How does a small helical protein hold on to a surface where oily and charged side chains lie side by side? The site in question, on an HNH endonuclease signature motif containing protein from Pseudomonas, mixes leucines and a tyrosine with arginines, a lysine and acidic residues. A binder has to cover the nonpolar parts without stranding a charge away from water or a partner.

Target sequence: MAVLQRAQYRCERCTESRTFPGFLDVHHMLGAELSDRFYNCVALCPNCHREAHYGENRDELNKQLLAYALQFRA

Starting binder, a 92-residue minibinder: SLMSHVDELSRVADRMARIADTKEDKRLVKRMRKIIRKIKRLIRSGKDHKREKLRLALELMETMMDFIDANGLSIAEVVSSIYNIHSILNNQ

Folding the sequences together gives this model.
Amino acid sequence: MAVLQRAQYRCERCTESRTFPGFLDVHHMLGAELSDRFYNCVALCPNCHREAHYGENRDELNKQLLAYALQFRA
Amino acid sequence: SLMSHVDELSRVADRMARIADTKEDKRLVKRMRKIIRKIKRLIRSGKDHKREKLRLALELMETMMDFIDANGLSIAEVVSSIYNIHSILNNQ
């Protein structure tokens, strides 16, 4: 997928990768309902994905990920 | 609060207005201000306009990003305020 290719199949937060399919999740920082834009998506390993949803610093993490992904807007 | 984050973006638009140079810069600032007025009107209405507020917030972010890219500005404050707006609205 385009997001996974942009990420070179590595977690865009911690750089972890595996050779099996499905290791990385596509995470939507602003939610998927109204924005399918490339800049609203990042590839995350399961640990970082759970941190983005449930971690005590999740808001700060999501802001950092959104800022990172926005460089791919154009 | 939702309004406080929109006010932060209004202050960003005001700073952008002070440095706007080209006709395109000024057009973008006018657009930002128009969107901000629409969002504030929906918030003040008290009605559940969640989908429209989210749509307008995204349009505002994209308009501000066009200005930021053209002028080499930092995105940090825009990202923070837009994320906070979406977070609040998605938890309603």
């Amino acid at each position: 997928m385009a997001v996974l290719q942009r990420a070179q199949y590595r977690c865009e937060r911690c750089t972890e990768s595996r050779t099996f399919p499905g290791f990385l999740d596509v995470h939507h920082m602003l939610g998927a309902e109204l924005s399918d834009r490339f800049y609203n998506c990042v590839a995350l390993c399961p640990n970082c994905h759970r941190e983005a949803h449930y971690g005590e610093n999740r808001d700060e993490l999501n802001k950092q990920l959104l800022a990172y992904a926005l460089q791919f807007r154009a | 609060s939702l309004m406080s984050h929109v006010d932060e973006l209004s202050r960003v638009a005001d700073r952008m207005a002070r440095i706007a140079d080209t006709k395109e810069d000024k057009r973008l600032v006018k657009r930002m201000r128009k969107i901000i007025r629409k969002i504030k009107r929906l918030i003040r209405s008290g009605k559940d306009h969640k989908r429209e507020k989210l749509r307008l917030a995204l349009e505002l972010m994209e308009t501000m990003m066009d200005f930021i890219d053209a002028n080499g500005l930092s995105i940090a404050e825009v990202v923070s305020s837009i994320y906070n707006i979406h977070s609040i609205l998605n938890n309603q």

The binder meets the site with helices 3 and 4. All structures and binding outcomes here are computed from models, and none is measured. Each round edits the incumbent, the best design so far, and is compared with it.

## Round 1: positions 55, 58 and 79

Do R55->A, L58->E and V79->Q together help or hurt binding?

Prediction: They hurt badly. In the incumbent, binder R55 and L58 only graze the target near its L34, while V79 rests against target K63, L66 and A67. The variant has no reliable modelled placement. Two nonpolar side chains become polar at once, but no single edit can be blamed.

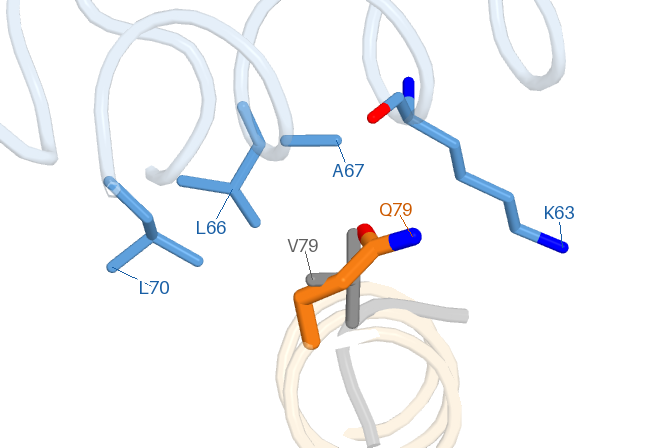
V79->Q beside target K63, L66, A67 and L70, with the old side chain gray, the new one orange and target residues blue. Each close-up shows one of several predicted models, with close polar atoms joined by dashes; the text goes by what most predictions agree on, which may be fewer bonds.

## Round 2: position 90

Would N90->L count as affinity maturation?

Prediction: No, affinity stays about flat. On helix 4, the asparagine brushes target L30, and leucine brushes both L30 and G31. Binder R51 gains a salt bridge to target E33, without evident benefit. The leucine probably buries too little surface to matter.

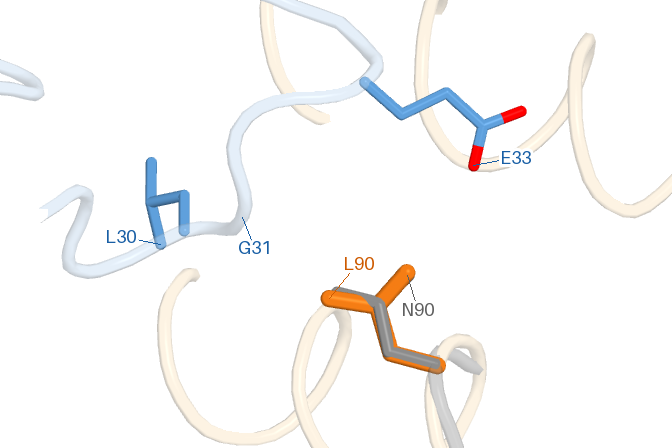
N90->L with target L30, G31 and E33.

## Round 3: position 82

What happens to binding with I82->Y?

Prediction: Binding decreases. Tyrosine presses against target L30, which the helix 4 isoleucine hardly reaches. However, binder E62 loses its packing against target Y39, as does binder S80 against target K63. The larger ring may gain its contact by unsettling the fit elsewhere.

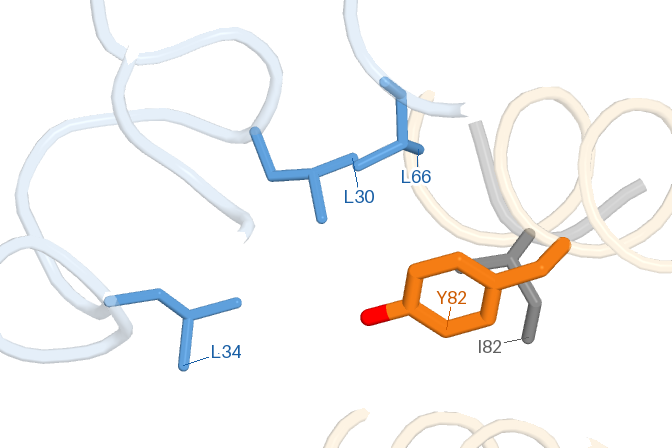
I82->Y with target L30, L34 and L66.

## Round 4: position 79

How is the binding outcome of V79->K best described?

Prediction: Severely impaired binding. The model cannot settle on a placement for the variant. Valine fits against the target helix at K63, L66 and A67, and a long, positive side chain plausibly suits neither that tight space nor the neighbouring lysine.

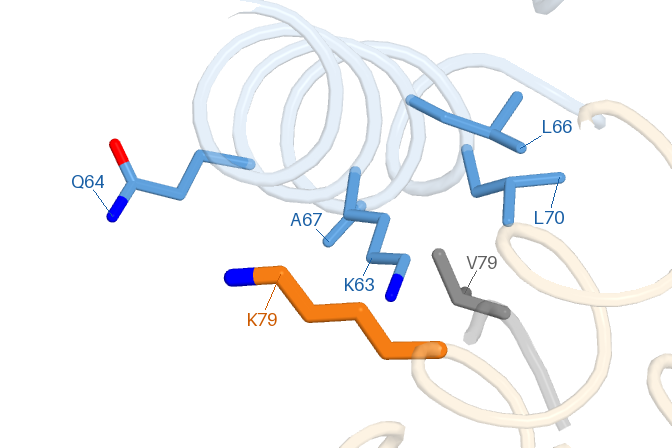
V79->K, laid onto the earlier design's pose, with target K63, Q64, L66, A67 and L70.

## Round 5: position 62

Does E62->Q help or hurt?

Prediction: It hurts. This helix 3 glutamate forms a salt bridge with target R37, and both hydrogen-bonds to and lies against target Y39. Glutamine keeps only a faint touch on Y39, and binder D66 also loses its bridge to target R73. Since the two side chains are similar in size, the charge appears to be what matters.

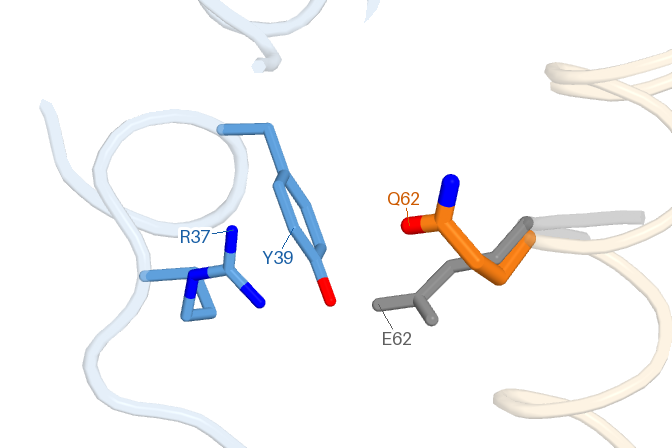
E62->Q with target R37 and Y39.

## Round 6: position 86

Does H86->Y mature affinity?

Prediction: No, affinity barely moves. The helix 4 histidine lies on target L30, and tyrosine keeps that contact while adding G31. Either ring seems adequate to cover the leucine.

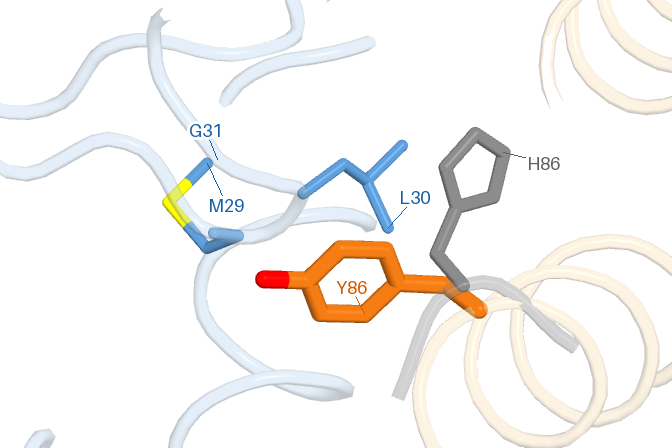
H86->Y with target M29, L30 and G31.

## Round 7: position 61

What does M61->L do to binding?

Prediction: Binding increases, and this becomes the incumbent. Methionine on helix 3 contacts target L30 and Y39, whereas leucine contacts Y39 and L70. Binder R51 also gains packing and a salt bridge with target E33. Leucine stays nonpolar but is less flexible, and may fit the space between Y39 and L70 better.

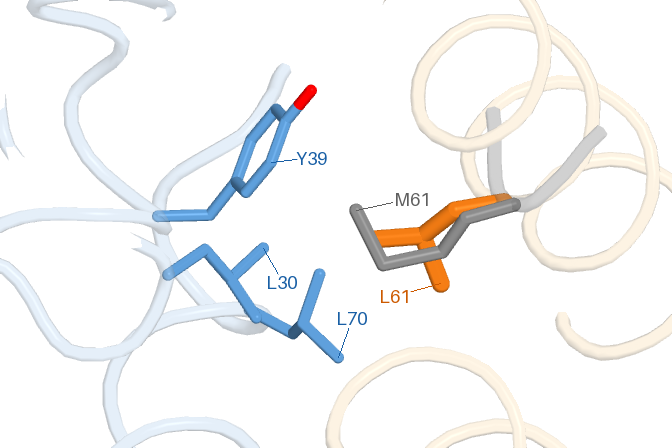
M61->L with target L30, Y39 and L70.

## Round 8: position 58

What is the binding outcome of L58->A?

Prediction: Improved binding, so A58 joins L61 in the incumbent. Leucine at this helix 3 position now contacts target L34 and Y39. Alanine keeps only L34, while binder L54 gains contact with target E33. The contacts alone do not explain the gain, though less bulk may let the helix settle against the target loop.

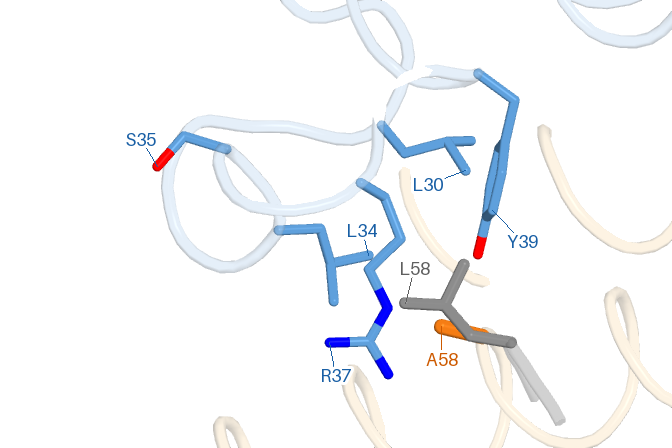
L58->A with target L30, L34, S35, R37 and Y39.

## Round 9: position 83

Is Y83->N a help or a hindrance to binding?

Prediction: A major hindrance. From helix 4, tyrosine hydrogen-bonds to target D59 and lies along D59, N62 and K63. With asparagine, no dependable complex emerges. It can form hydrogen bonds, but probably lacks the reach and broad surface needed here.

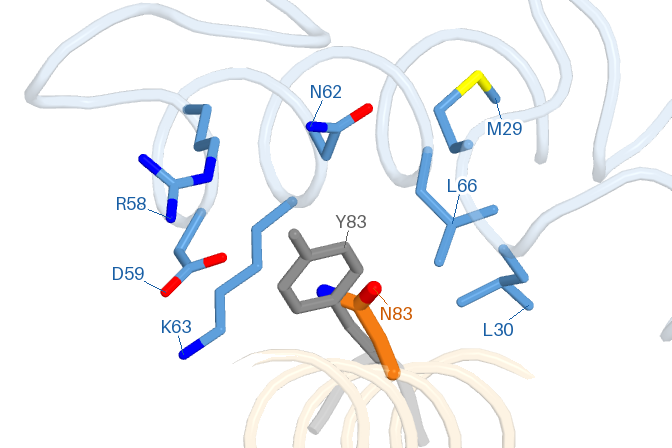
Y83->N with target M29, L30, R58, D59, N62, K63 and L66.

## Round 10: position 62

Is E62->V an affinity-maturing edit?

Prediction: No, it erodes affinity sharply. Valine still rests on target Y39, but the hydrogen bond to it and the salt bridge to target R37 are gone. Together with the glutamine result, this suggests that neither a neutral polar group nor nonpolar contact replaces the carboxylate.

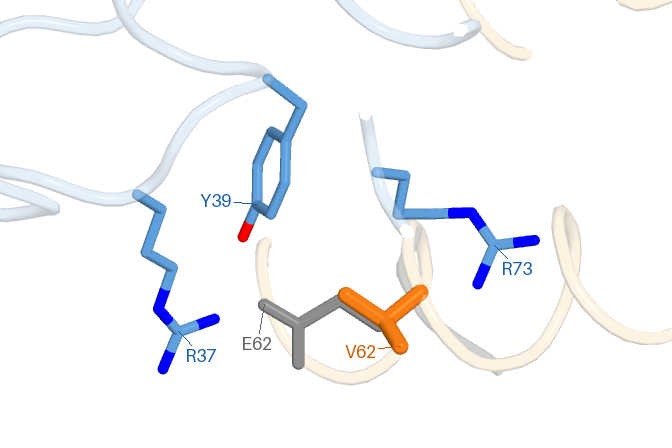
E62->V with target R37, Y39 and R73.

## Round 11: position 86

If H86->F is introduced, what happens to binding?

Prediction: Binding stays about where it is, and histidine remains. Both rings cover target L30 and L34, although binder V79 loses contact with target L66. As with tyrosine, the position seems indifferent to which ring it carries.

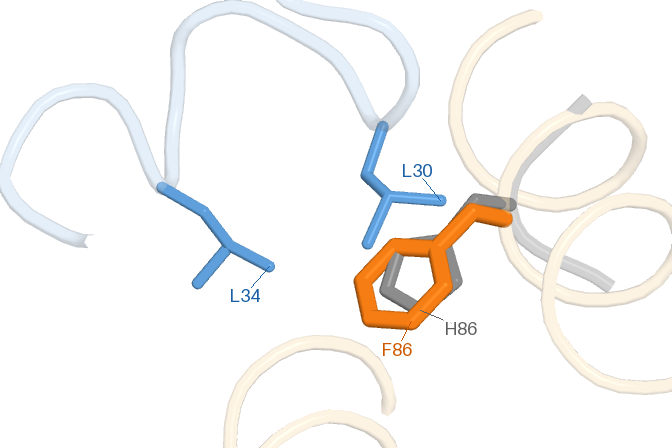
H86->F with target L30 and L34.

## Round 12: position 61

How would you characterise binding after L61->N?

Prediction: Greatly impaired. Asparagine keeps target Y39 but loses L70. Elsewhere, binder E62 and I75 gain packing against target R37 and L70 respectively, while binder R51 and V79 lose theirs against target E33 and L66. Burying a polar amide in this oily spot is the likely cost.

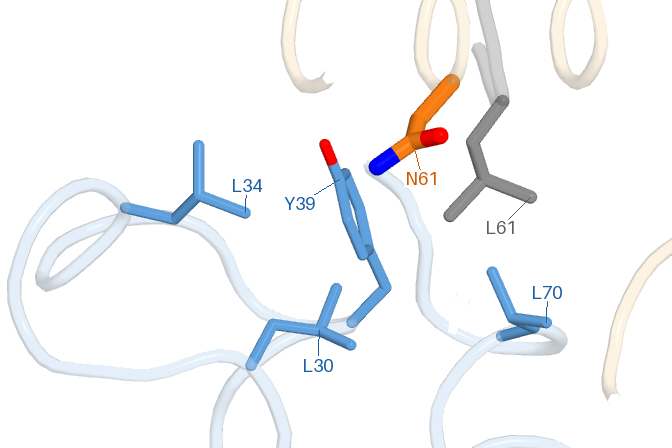
L61->N with target L30, L34, Y39 and L70.

## Round 13: positions 61, 69 and 75

Do L61->V, D69->G and I75->V help or hurt?

Prediction: They hurt badly. Binder V61 touches target Y39 but falls short of L70, and G69 gives up the salt bridge to target R73. On helix 4, V75 keeps target A67 and adds L70. Binder R51 and H86 lose packing against target E33 and L34 respectively. The shorter reach at 61 and the missing charge at 69 are both plausible causes.

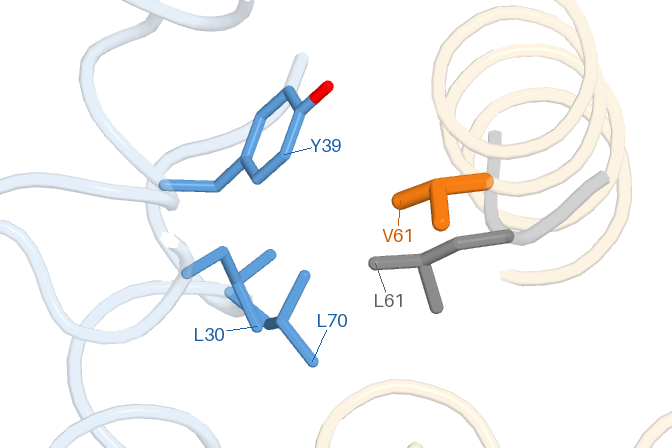
L61->V with target L30, Y39 and L70.

## Round 14: positions 51, 84 and 90

Would R51->H, N84->S and N90->L together mature affinity?

Prediction: No, they erode it. H51 loses arginine's salt bridge to target E33, and S84 drops a marginal contact with target K63. L90 trades a hydrogen bond to the target's L30 backbone, present in this incumbent, for glancing contacts. Binder L54 and S80 also lose packing. Lost polar pairings may explain the decline, but their shares cannot be separated.

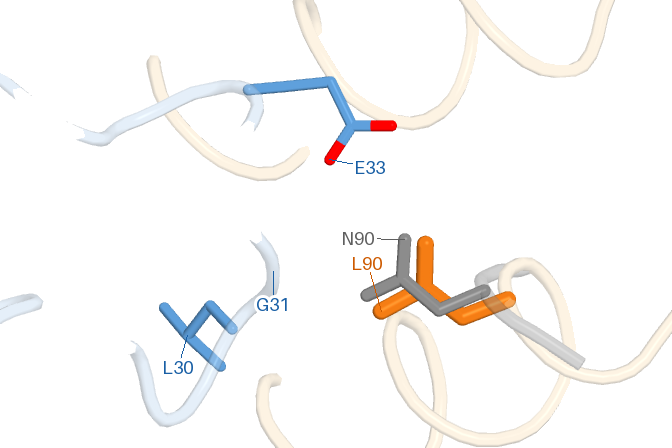
N90->L with target L30, G31 and E33.

## Round 15: positions 66, 75 and 90

What happens to binding with D66->L, I75->N and N90->S?

Prediction: Binding decreases. Binder L66 cannot keep aspartate's salt bridge to target R73, N75 only skims target A67 and L70, and S90 loses the bond to the target's L30 backbone. Binder R51, L54 and M65 lose packing too. Each edit weakens a contact, so the cost may be shared.

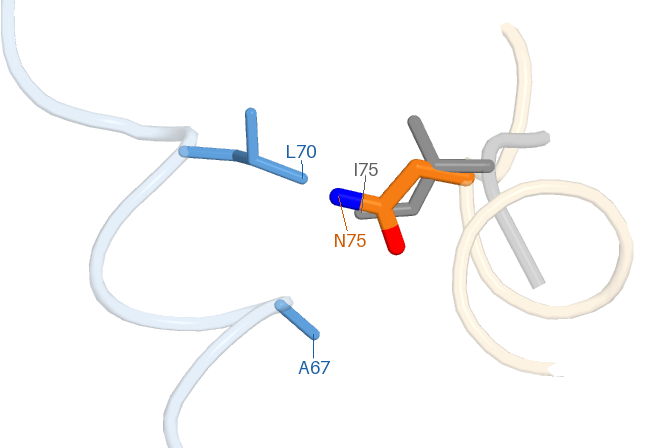
I75->N with target A67 and L70.

## Round 16: positions 51, 75 and 79

What is the binding outcome of R51->Y, I75->F and V79->F?

Prediction: Severely impaired binding, with no trustworthy placement. The edits remove the charge that pairs with target E33 and put two large rings where smaller side chains meet target A67. Crowding is plausible but not isolated. All three variants that replace binder V79 fail to find a reliable fit.

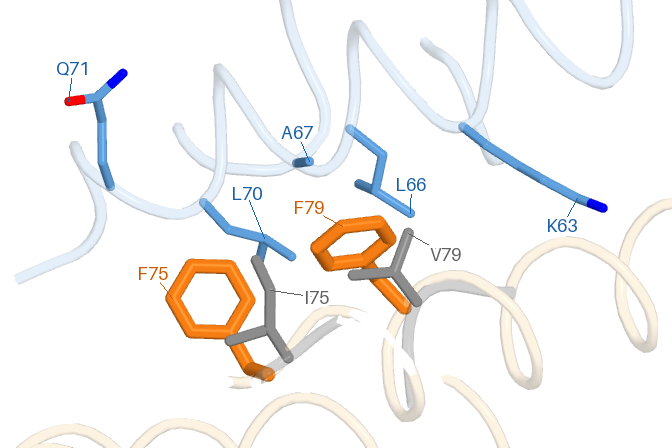
V79->F and I75->F with target K63, L66, A67, L70 and Q71.

## Round 17: position 54

Does L54->F help or hurt?

Prediction: It hurts. Leucine and phenylalanine both lean from helix 3 onto target E33, so the contacts do not account for the decline. A larger nonpolar ring may sit poorly beside this charged loop residue.

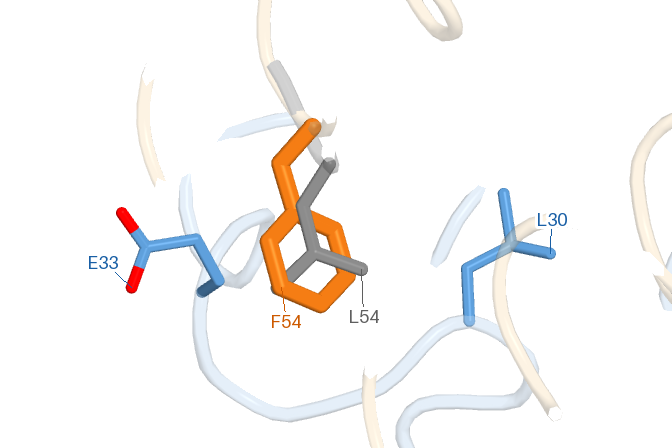
L54->F with target L30 and E33.

## Round 18: positions 54, 75 and 86

Are L54->G, I75->K and H86->F affinity-maturing as a set?

Prediction: Yes, they mature affinity, and all three are kept. Binder G54 gives up target E33 and just grazes L34. K75 keeps isoleucine's contact with target A67 and adds a hydrogen bond to its backbone, while F86 covers target L30 and L34 as histidine does.

Binder E62 gains packing against target R37 and binder L89 against target L34, while binder A58 and I82 lose theirs against L34 and L30 respectively. Since H86->F alone is neutral, reduced bulk at 54 or the new bond at 75 may be responsible, but neither is tested alone.

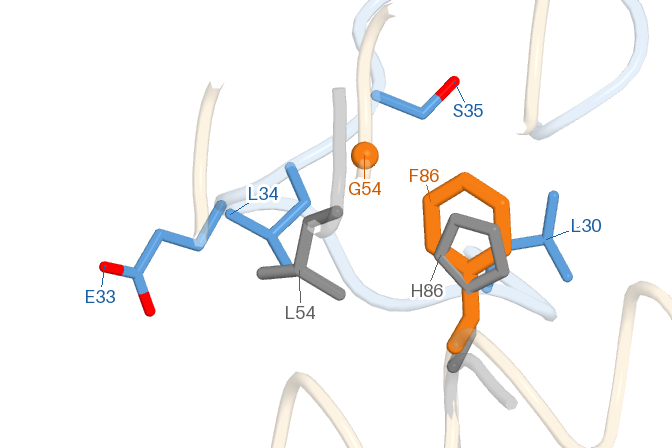
H86->F and L54->G with target L30, E33, L34 and S35.

## What does this target want from a binder?

The best design overall comes from round 18 and carries L54->G, L58->A, M61->L, I75->K and H86->F. Its modelled interface is confident, and it is predicted to bind far better than the start.

Final sequence: SLMSHVDELSRVADRMARIADTKEDKRLVKRMRKIIRKIKRLIRSGKDHKREKGRLAAELLETMMDFIDANGLSKAEVVSSIYNIFSILNNQ

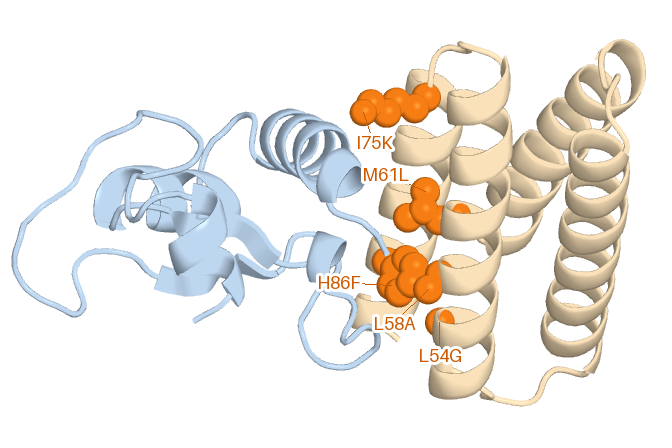
The final complex, with the target pale blue, the binder pale orange and side chains that differ from the start as orange spheres.

On binder helix 3, the predictions favor leucine at 61, spanning target Y39 and L70, and glutamate at 62, pairing with target R37 and Y39. They also support keeping binder R51 opposite target E33, and binder D66 and D69 opposite target R73, though these are only edited in groups. Binder M65 contacts target L70 and R73 but is never varied. Small side chains appear to suit 58 and, less certainly, 54.

On helix 4, they favor compact, nonpolar V79 against target K63, L66 and A67, and Y83 reaching target D59. Any of the three rings tried at 86 serves to cover target L30. The best design also bonds to the target backbone through K75 and N90, although neither bond's value is isolated.

The predictions argue against a polar residue at binder position 61, loss of the charge at 62, a long or bulky residue at 79, a short one at 83, and added aromatic bulk at 54 or 82. They favor a close fit with matched charges over simply adding nonpolar surface.